The binder covers a surface of a bacterial DUF3263 domain-containing protein that has two kinds of chemistry. On one side, neighbouring tryptophans lead into a loop bearing an aspartate, a valine and a proline. On the other, a helix displays a leucine, a glutamine and a row of arginines.

Target sequence: MLATGAVGRDDRGVSLTERDRAILDFERSWWTLDVPKEGLINERFELSVTRYYQLLAELLESPDAFEYDPLVVRRLRRQRDRRRRARFEAPVREEDGRS

The starting design, a helical minibinder of 91 residues: SEAMEAFEELQDLPDLVGDPAFKAFQRFKAAGDEEGLRKLEKLLKKKKKKAKKLLKKIMEKSDDEAQKEIAKEIAELFYKVLDKLIEKIKQ

Backbone model:
């Protein structure tokens, strides 16, 4: 029995799974729903919040994800970068952080 | 560019404003905090004006028709989300 589990990159070179696409679609539109995001994540994907964000982080590095929805990927990368900057600006520095 | 910066700001509004506003509404409503609800309403109206200004700038400065179309769609959805929440506050 052949499964197409083979790793080919033929014209299925878009290697996003259905779940990958659903995650990106959700990231595009979750804010239009009047429900807290984390609850929707558990309900729709049956994933812990931690695991969901691990998968999302991997998707952000995928050219296939970027091709699928470049706007959501760019927005999510900006959000990630904001979080990384906030972490490095943490407390420390100085009362300089007073600025 | 100026248009791209405005486009990115517009795209980021849901994360920075929409979700926190919804959570604040739920908290204020549950506590019966009417002053908090009124302050939230004013903030939402202010942010709606901000989104309109961003959209206007994009429509004026962008040479990218796809960008303009997407910006309009995002802004209109954001207006609807904020308007719905404002209506809930005013009931």
């Amino acid at each position: 029995m052949l499964a197409t589990g083979a790793v080919g990159r033929d014209d299925r070179g878009v290697s996003l799974t259905e779940r990958d696409r659903a995650i990106l679609d959700f990231e595009r539109s979750w804010w239009t729903l009047d429900v807290p995001k984390e609850g929707l994540i558990n309900e729709r994907f049956e994933l812990s919040v931690t695991r969901y964000y691990q998968l999302l982080a991997e998707l952000l590095e995928s050219p296939d994800a970027f091709e699928y929805d470049p706007l959501v990927v760019r927005r999510l990368r900006r959000q990630r970068d904001r979080r990384r900057r906030a972490r490095f600006e943490a407390p420390v520095r100085e009362e300089d952080g007073r600025s | 560019s100026e248009a791209m910066e405005a486009f990115e700001e517009l795209q980021d509004l849901p994360d920075l404003v929409g979700d926190p506003a919804f959570k604040a509404f739920q908290r204020f409503k549950a506590a019966g905090d009417e002053e908090g609800l009124r302050k939230l309403e004013k903030l939402l109206k202010k942010k709606k004006k901000k989104a309109k200004k961003l959209l206007k700038k994009i429509m004026e400065k962008s040479d990218d028709e796809a960008q303009k179309e997407i910006a309009k769609e995002i802004a209109e959805l954001f207006y609807k989300v904020l308007d719905k929440l404002i209506e809930k506050i005013k009931q």

The binder's first helix runs from target R75, R78 and R82, past W30 and W31, to the loop at D34 to P36. Its third helix also meets target W31 and D34, while its second makes no steady contact. All structures and binding outcomes here are computed predictions, with no experiment behind them. Each candidate is made from the working design, the best so far, and compared with it.

## Candidate 1

Binder Q11 hydrogen-bonds to target R78, and binder K47 has no steady partner on the target. What do Q11E and K47M do together?

Predicted affinity is lower, so the starting design stays. The candidate cannot be placed reliably on the target, which leaves no contacts to explain the result or separate the changes.

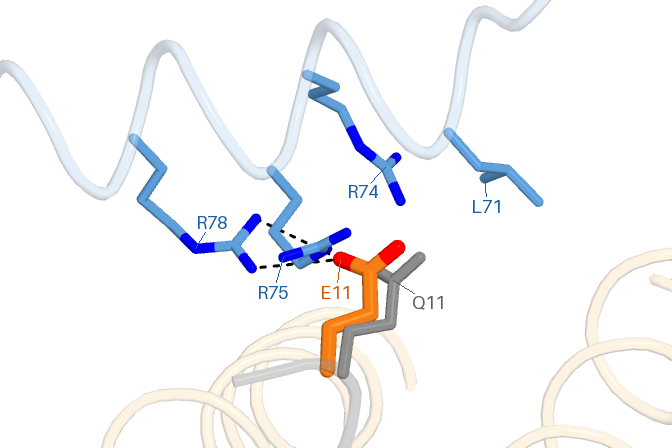
Q11E near target L71, R75 and R78, with the old side chain gray, the new one orange and target residues blue. Throughout, dashed lines are the polar contacts of just the one model drawn; a bond that most other predictions lack is treated as absent in the text.

## Candidate 2

Binder D12 forms salt bridges with target R78 and R82, while binder M4 makes no lasting contact. How does M4E with D12E fare?

The pair lowers predicted affinity and is dropped. No dependable binding arrangement emerges. Glutamate keeps the charge at position 12, so its extra length may be the trouble, though M4E could also contribute.

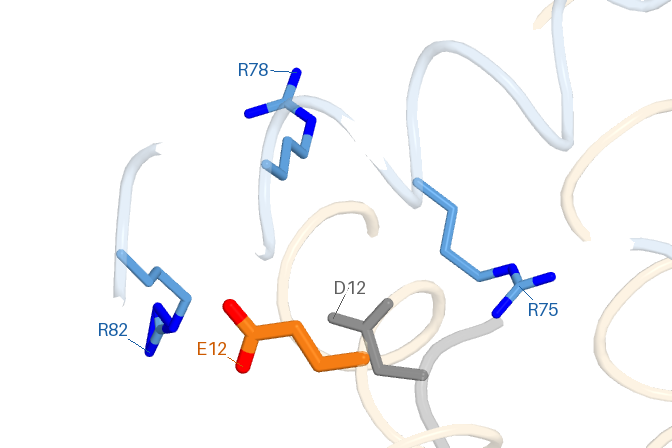
D12E beside target R75, R78 and R82.

## Candidate 3

Binder A21 lies in the first helix without steadily touching the target. Does A21I matter?

Predicted affinity is higher, and A21I enters the working design. I21 has no steady contact either, but binder D19 now rests against target P36 and K37, and binder F22 against target W30. Binder Q11 loses its hydrogen bond to target R78. The larger side chain may act indirectly, adjusting how its helix sits.

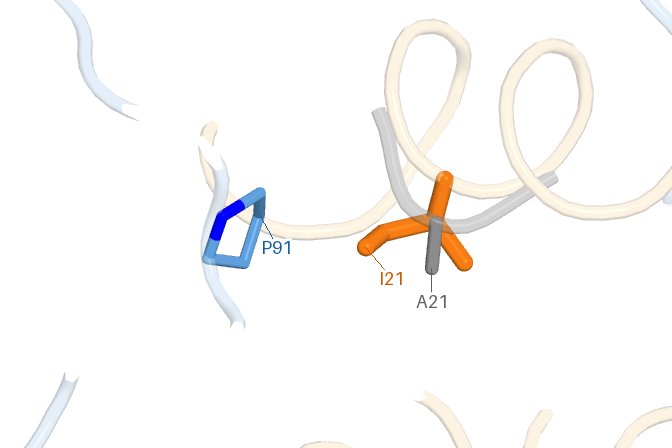
A21I with target P91, the old binder laid onto the new pose.

## Candidate 4

Binder D19 touches target W30, P36 and K37 and hydrogen-bonds to the K37 backbone, with the like charge of target E38 close by. What follows from D19V?

This candidate has lower predicted affinity and is set aside. V19 finds no steady partner, the binder shifts, and its F22 comes away from target W30, D34 and V35. Valine removes the charge repulsion but also the side-chain hydrogen bond, suggesting that this spot suits a polar residue.

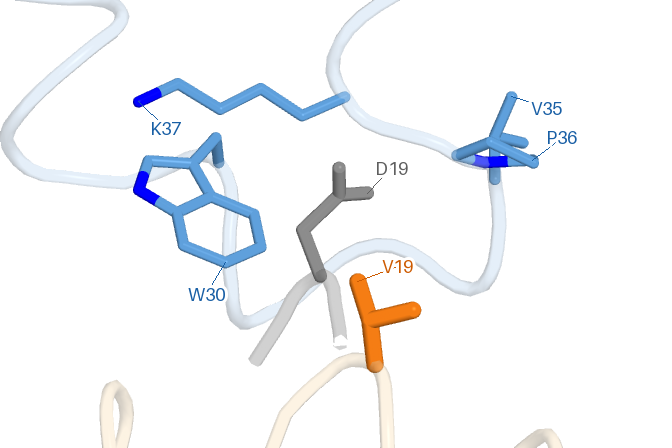
D19V near target W30, V35, P36 and K37.

## Candidate 5

Binder D15 makes a salt bridge with target R75 and leans on Q79. Binder L43, in the second helix, is off the interface. What comes of D15E with L43K?

Predicted affinity falls, and neither change is kept. E15 still touches target Q79 but pairs with R82 instead of R75, and the contacts that arrived with A21I disappear. The switch may displace the first helix, or losing the leucine may disturb the binder's own packing.

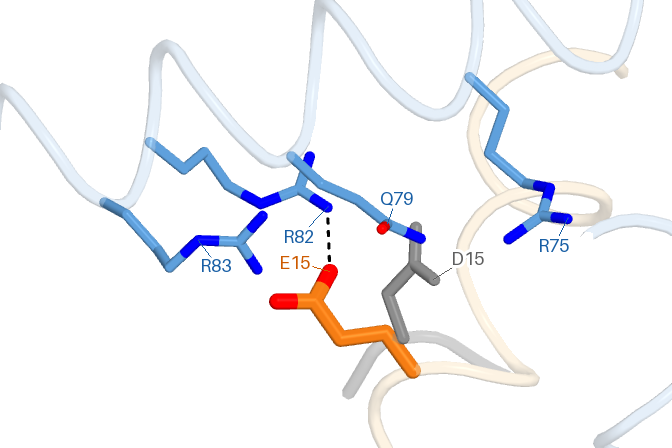
D15E among target R75, Q79, R82 and R83.

## Candidate 6

Binder Q11 now only grazes target L71, R75 and R78, and binder P20 and K39 have no regular contacts. How do Q11E, P20E and K39E perform together?

Predicted affinity is much lower, and the working design stands. The modelled complex is too uncertain to yield contacts, so the loss cannot be traced to any one change.

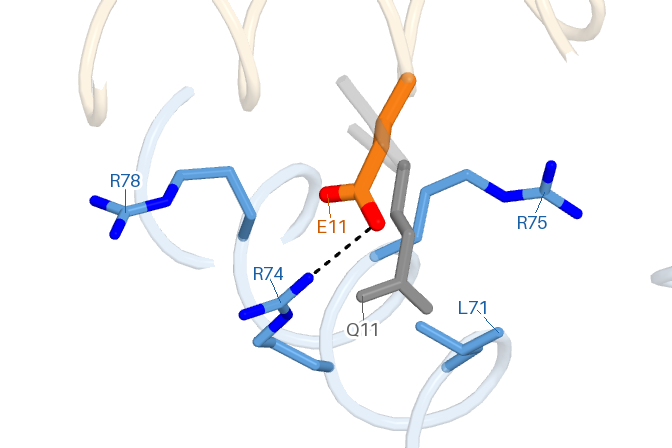
Q11E beside target L71, R74, R75 and R78.

## Candidate 7

Binder D12 still bridges target R78 and R82. What does D12E do alone?

It gives much lower predicted affinity and is discarded. No trustworthy placement is found, but this time a single change is responsible. With charge conserved, the likely explanation is geometric: aspartate holds its carboxylate where the arginines can meet it, and another methylene spoils the fit.

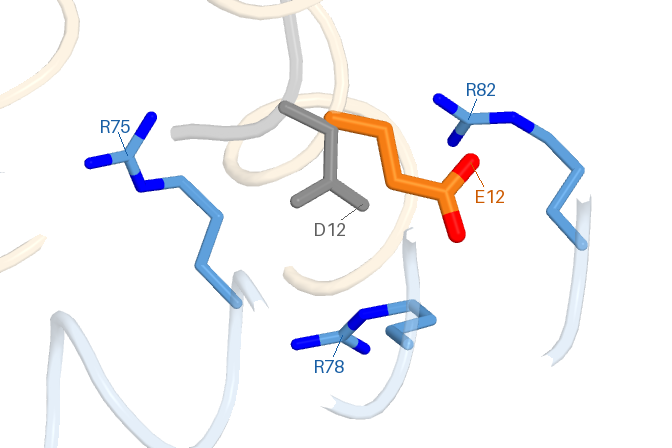
D12E facing target R75, R78 and R82.

## Candidate 8

Binder D12 pairs with target R78 and R82, binder K23 touches target P36 and pairs with E38, and binder K39 is off the interface. What happens with the aromatic set D12W, K23Y and K39F?

Predicted affinity drops sharply, and all three are left behind. There is no reliable complex to inspect. Neither tryptophan nor tyrosine can replace a salt bridge, a plausible cause, although the individual effects are unresolved.

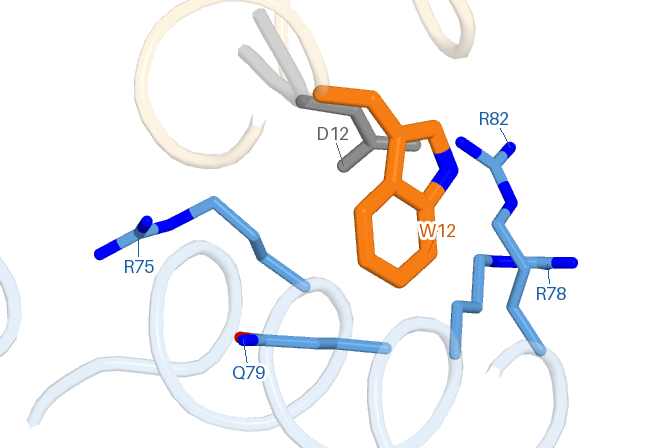
D12W near target R75, R78, Q79 and R82.

## Candidate 9

Binder G18 just brushes target W30. Its neighbour D19 contacts target W30, P36 and K37, close to the negative E38. What is the effect of G18F with D19N?

Predicted affinity is much higher, and both changes are carried forward. F18 lies against target W30 and W31, and N19 keeps the W30 contact. New hydrogen bonds link binder D15 to target W30 and, through backbone, binder E8 to target R78. Phenylalanine probably covers tryptophan surface that glycine leaves bare, while asparagine stays polar without repelling E38. Their shares of the gain are unknown.

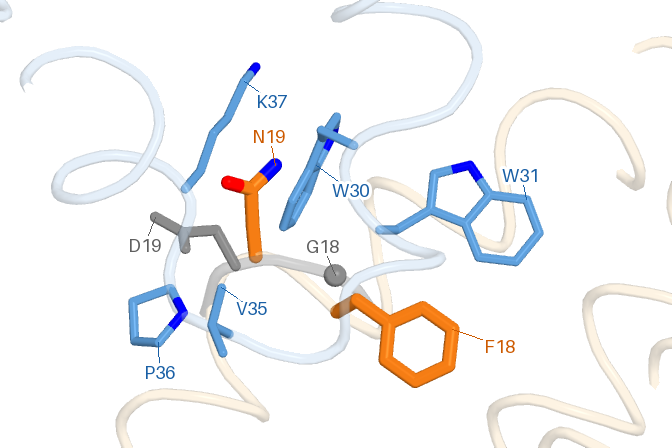
G18F and D19N with target W30, W31, P36 and K37.

## Candidate 10

Binder L77, in the third helix, rests on target W31, whereas binder R38 and L82 make no steady contact. How does the combination R38K, L77K and L82V compare?

It raises predicted affinity and becomes the working design. K77 still lies against target W31, and binder Q11 now meets target L71. Lysine's hydrocarbon stem can cover a ring while its charged tip stays in water, which may suit this site, but either of the other changes could supply the gain.

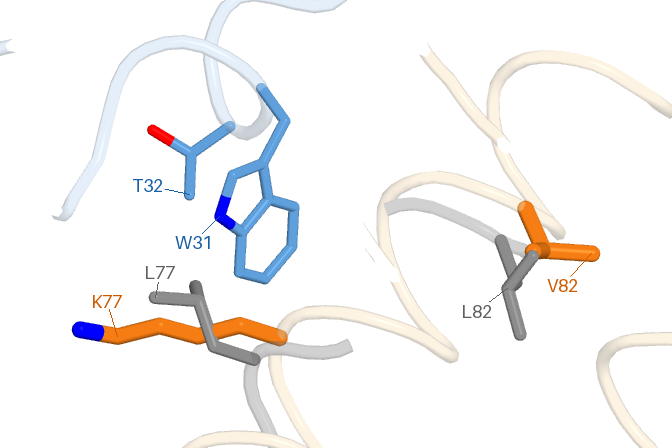
L77K and L82V with target W31 and T32.

## Candidate 11

Binder F18 and F78 touch target W31 from the first and third helices. What results from F18I with F78L?

The result is lower predicted affinity, so both phenylalanines stay. L78 still reaches target W31, but binder I18 and V81 do not, and binder D15 loses its hydrogen bond to target W30. New contacts from binder P14 and N19 apparently fail to compensate. The smaller side chains probably enclose the tryptophan less well.

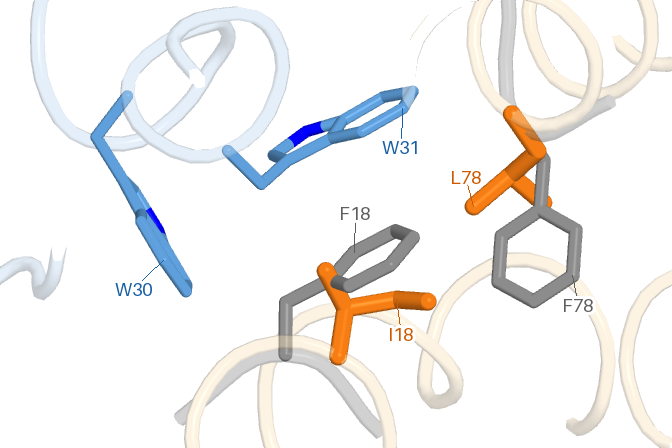
F18I and F78L beside target W30 and W31.

## Candidate 12

Binder V81, in the third helix, sits against target W31 and T32, near the acidic D34. What does V81K bring?

Predicted affinity is much lower, and valine is retained. K81 forms a salt bridge with target D34 and hydrogen-bonds to the L33 backbone, but abandons W31 and T32. Farther away, binder F7 and Q11 lose target L71. The new polar links seem a poor trade for snug nonpolar packing.

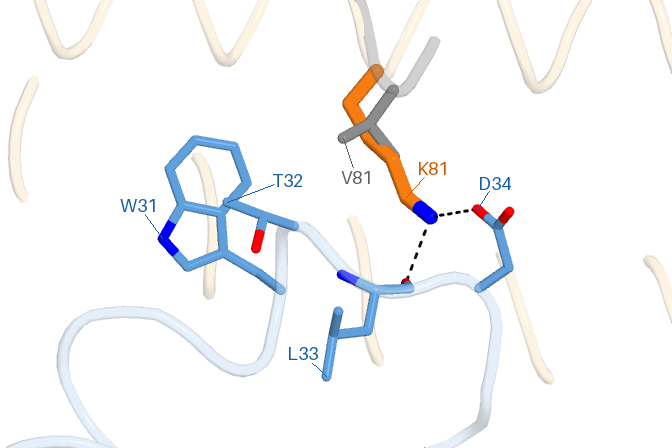
V81K with target W31, T32, L33 and D34.

## Candidate 13

Binder Q11 rests against target L71 in the working design. How does Q11E fare by itself?

Predicted affinity is about the same, and glutamine stays. E11 lies along target R75 and forms a salt bridge with R78, perhaps an even exchange for L71. The earlier losses involving Q11E may therefore reflect its companion changes or the earlier designs that carried it.

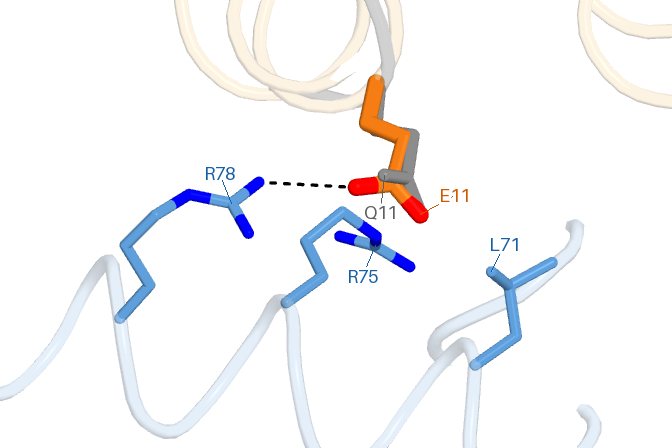
Q11E among target L71, R75 and R78.

## Candidate 14

Binder P14 touches target W31, and binder F22 spans target W30, W31, D34, V35 and P36. What do P14I and F22V do?

They leave predicted affinity much lower and are not adopted. I14 keeps the W31 contact, while V22 reaches the target's loop but neither tryptophan. Losing the ring that spans these features is a likely cause, although replacing proline could also reshape the first helix.

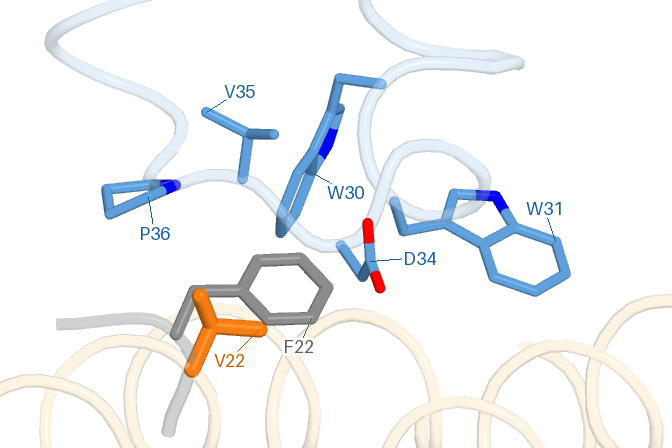
F22V with target W30, W31, D34, V35 and P36.

## Candidate 15

Binder D15 pairs with target R75 and hydrogen-bonds to W30 and Q79, near the negative E27. Binder N19 touches target W30, and binder Q26 touches target P36. Where do D15E, N19E and Q26E lead?

Predicted affinity is essentially unchanged, and the working design remains. E15 lies against target W30 and forms salt bridges with K37 and R75. Binder E19 and E26 preserve the old packing, and binder E8 gains a salt bridge to target R78. These attractions may be offset by binder E19 sitting near target E38.

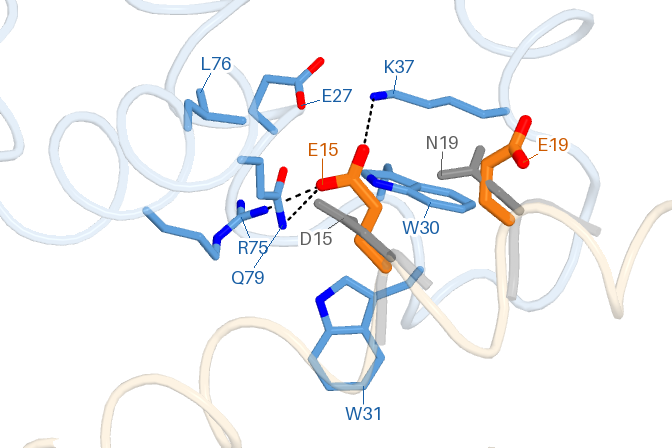
D15E and N19E with target E27, W30, K37, R75 and Q79.

## Candidate 16

Binder K23 lies against target P36 and pairs with E38, while binder K39 and K45 are off the interface. What is the outcome of K23N, K39E and K45S?

Lower predicted affinity rules this set out. N23 keeps target P36 but loses the salt bridge, and binder Q11 slips off target L71. The missing charge pair is a reasonable explanation, though the second-helix changes may contribute.

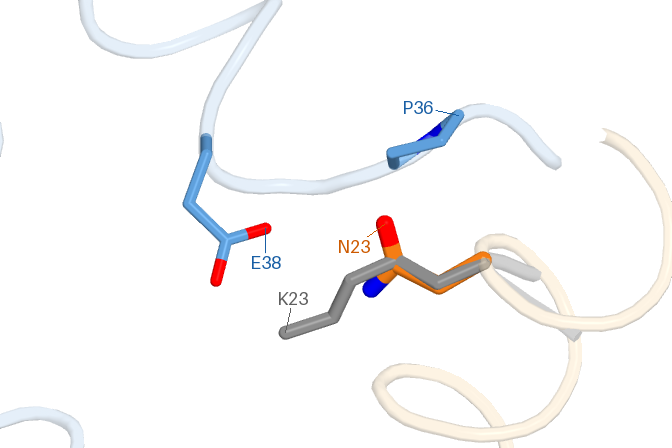
K23N beside target P36 and E38.

## Candidate 17

Binder N19 and Q26 touch target W30 and P36 respectively, and binder K88 forms a salt bridge with target D34. How do N19S, Q26V and K88N compare?

Predicted affinity holds about level, and the changes are not taken up. S19 and V26 keep their predecessors' partners, while N88 loses contact. That salt bridge appears dispensable, perhaps because binder K84 also pairs with target D34.

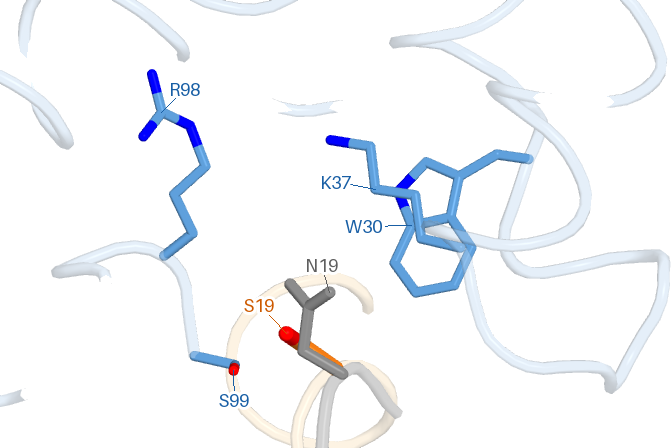
N19S with target W30, K37, R98 and S99.

## What the target wants

The best design is candidate 10, which carries G18F, D19N, A21I, R38K, L77K and L82V. Its predicted affinity is much higher than the starting design's, and its interface is modelled with confidence.

Its sequence: SEAMEAFEELQDLPDLVFNPIFKAFQRFKAAGDEEGLKKLEKLLKKKKKKAKKLLKKIMEKSDDEAQKEIAKEIAEKFYKVVDKLIEKIKQ

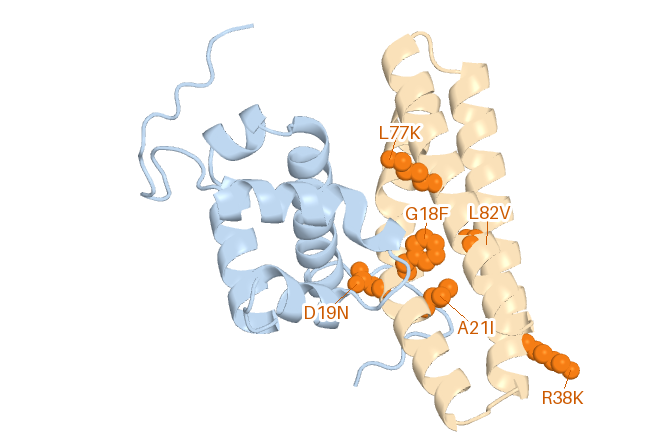
The whole final complex, with the target pale blue, the binder pale orange and side chains that differ from the start as orange spheres.

The predictions favor close nonpolar packing around target W30 and W31, with aromatic rings at binder positions 18, 22 and 78 and valine at 81. Lysine fits at 77, and isoleucine at 21 seems to help indirectly. Around this patch they favor complementary charges: aspartate at binder 12 for target R78 and R82, an acidic residue at binder 15 for target R75, and probably lysine at binder 23 for target E38. Binder position 19 accepts several polar side chains, and 11, 26 and 88 show some tolerance.

The predictions argue against lengthening binder D12, putting valine at 19 or lysine at 81, and, on evidence from combined changes, shrinking the aromatic residues that meet the target's tryptophans.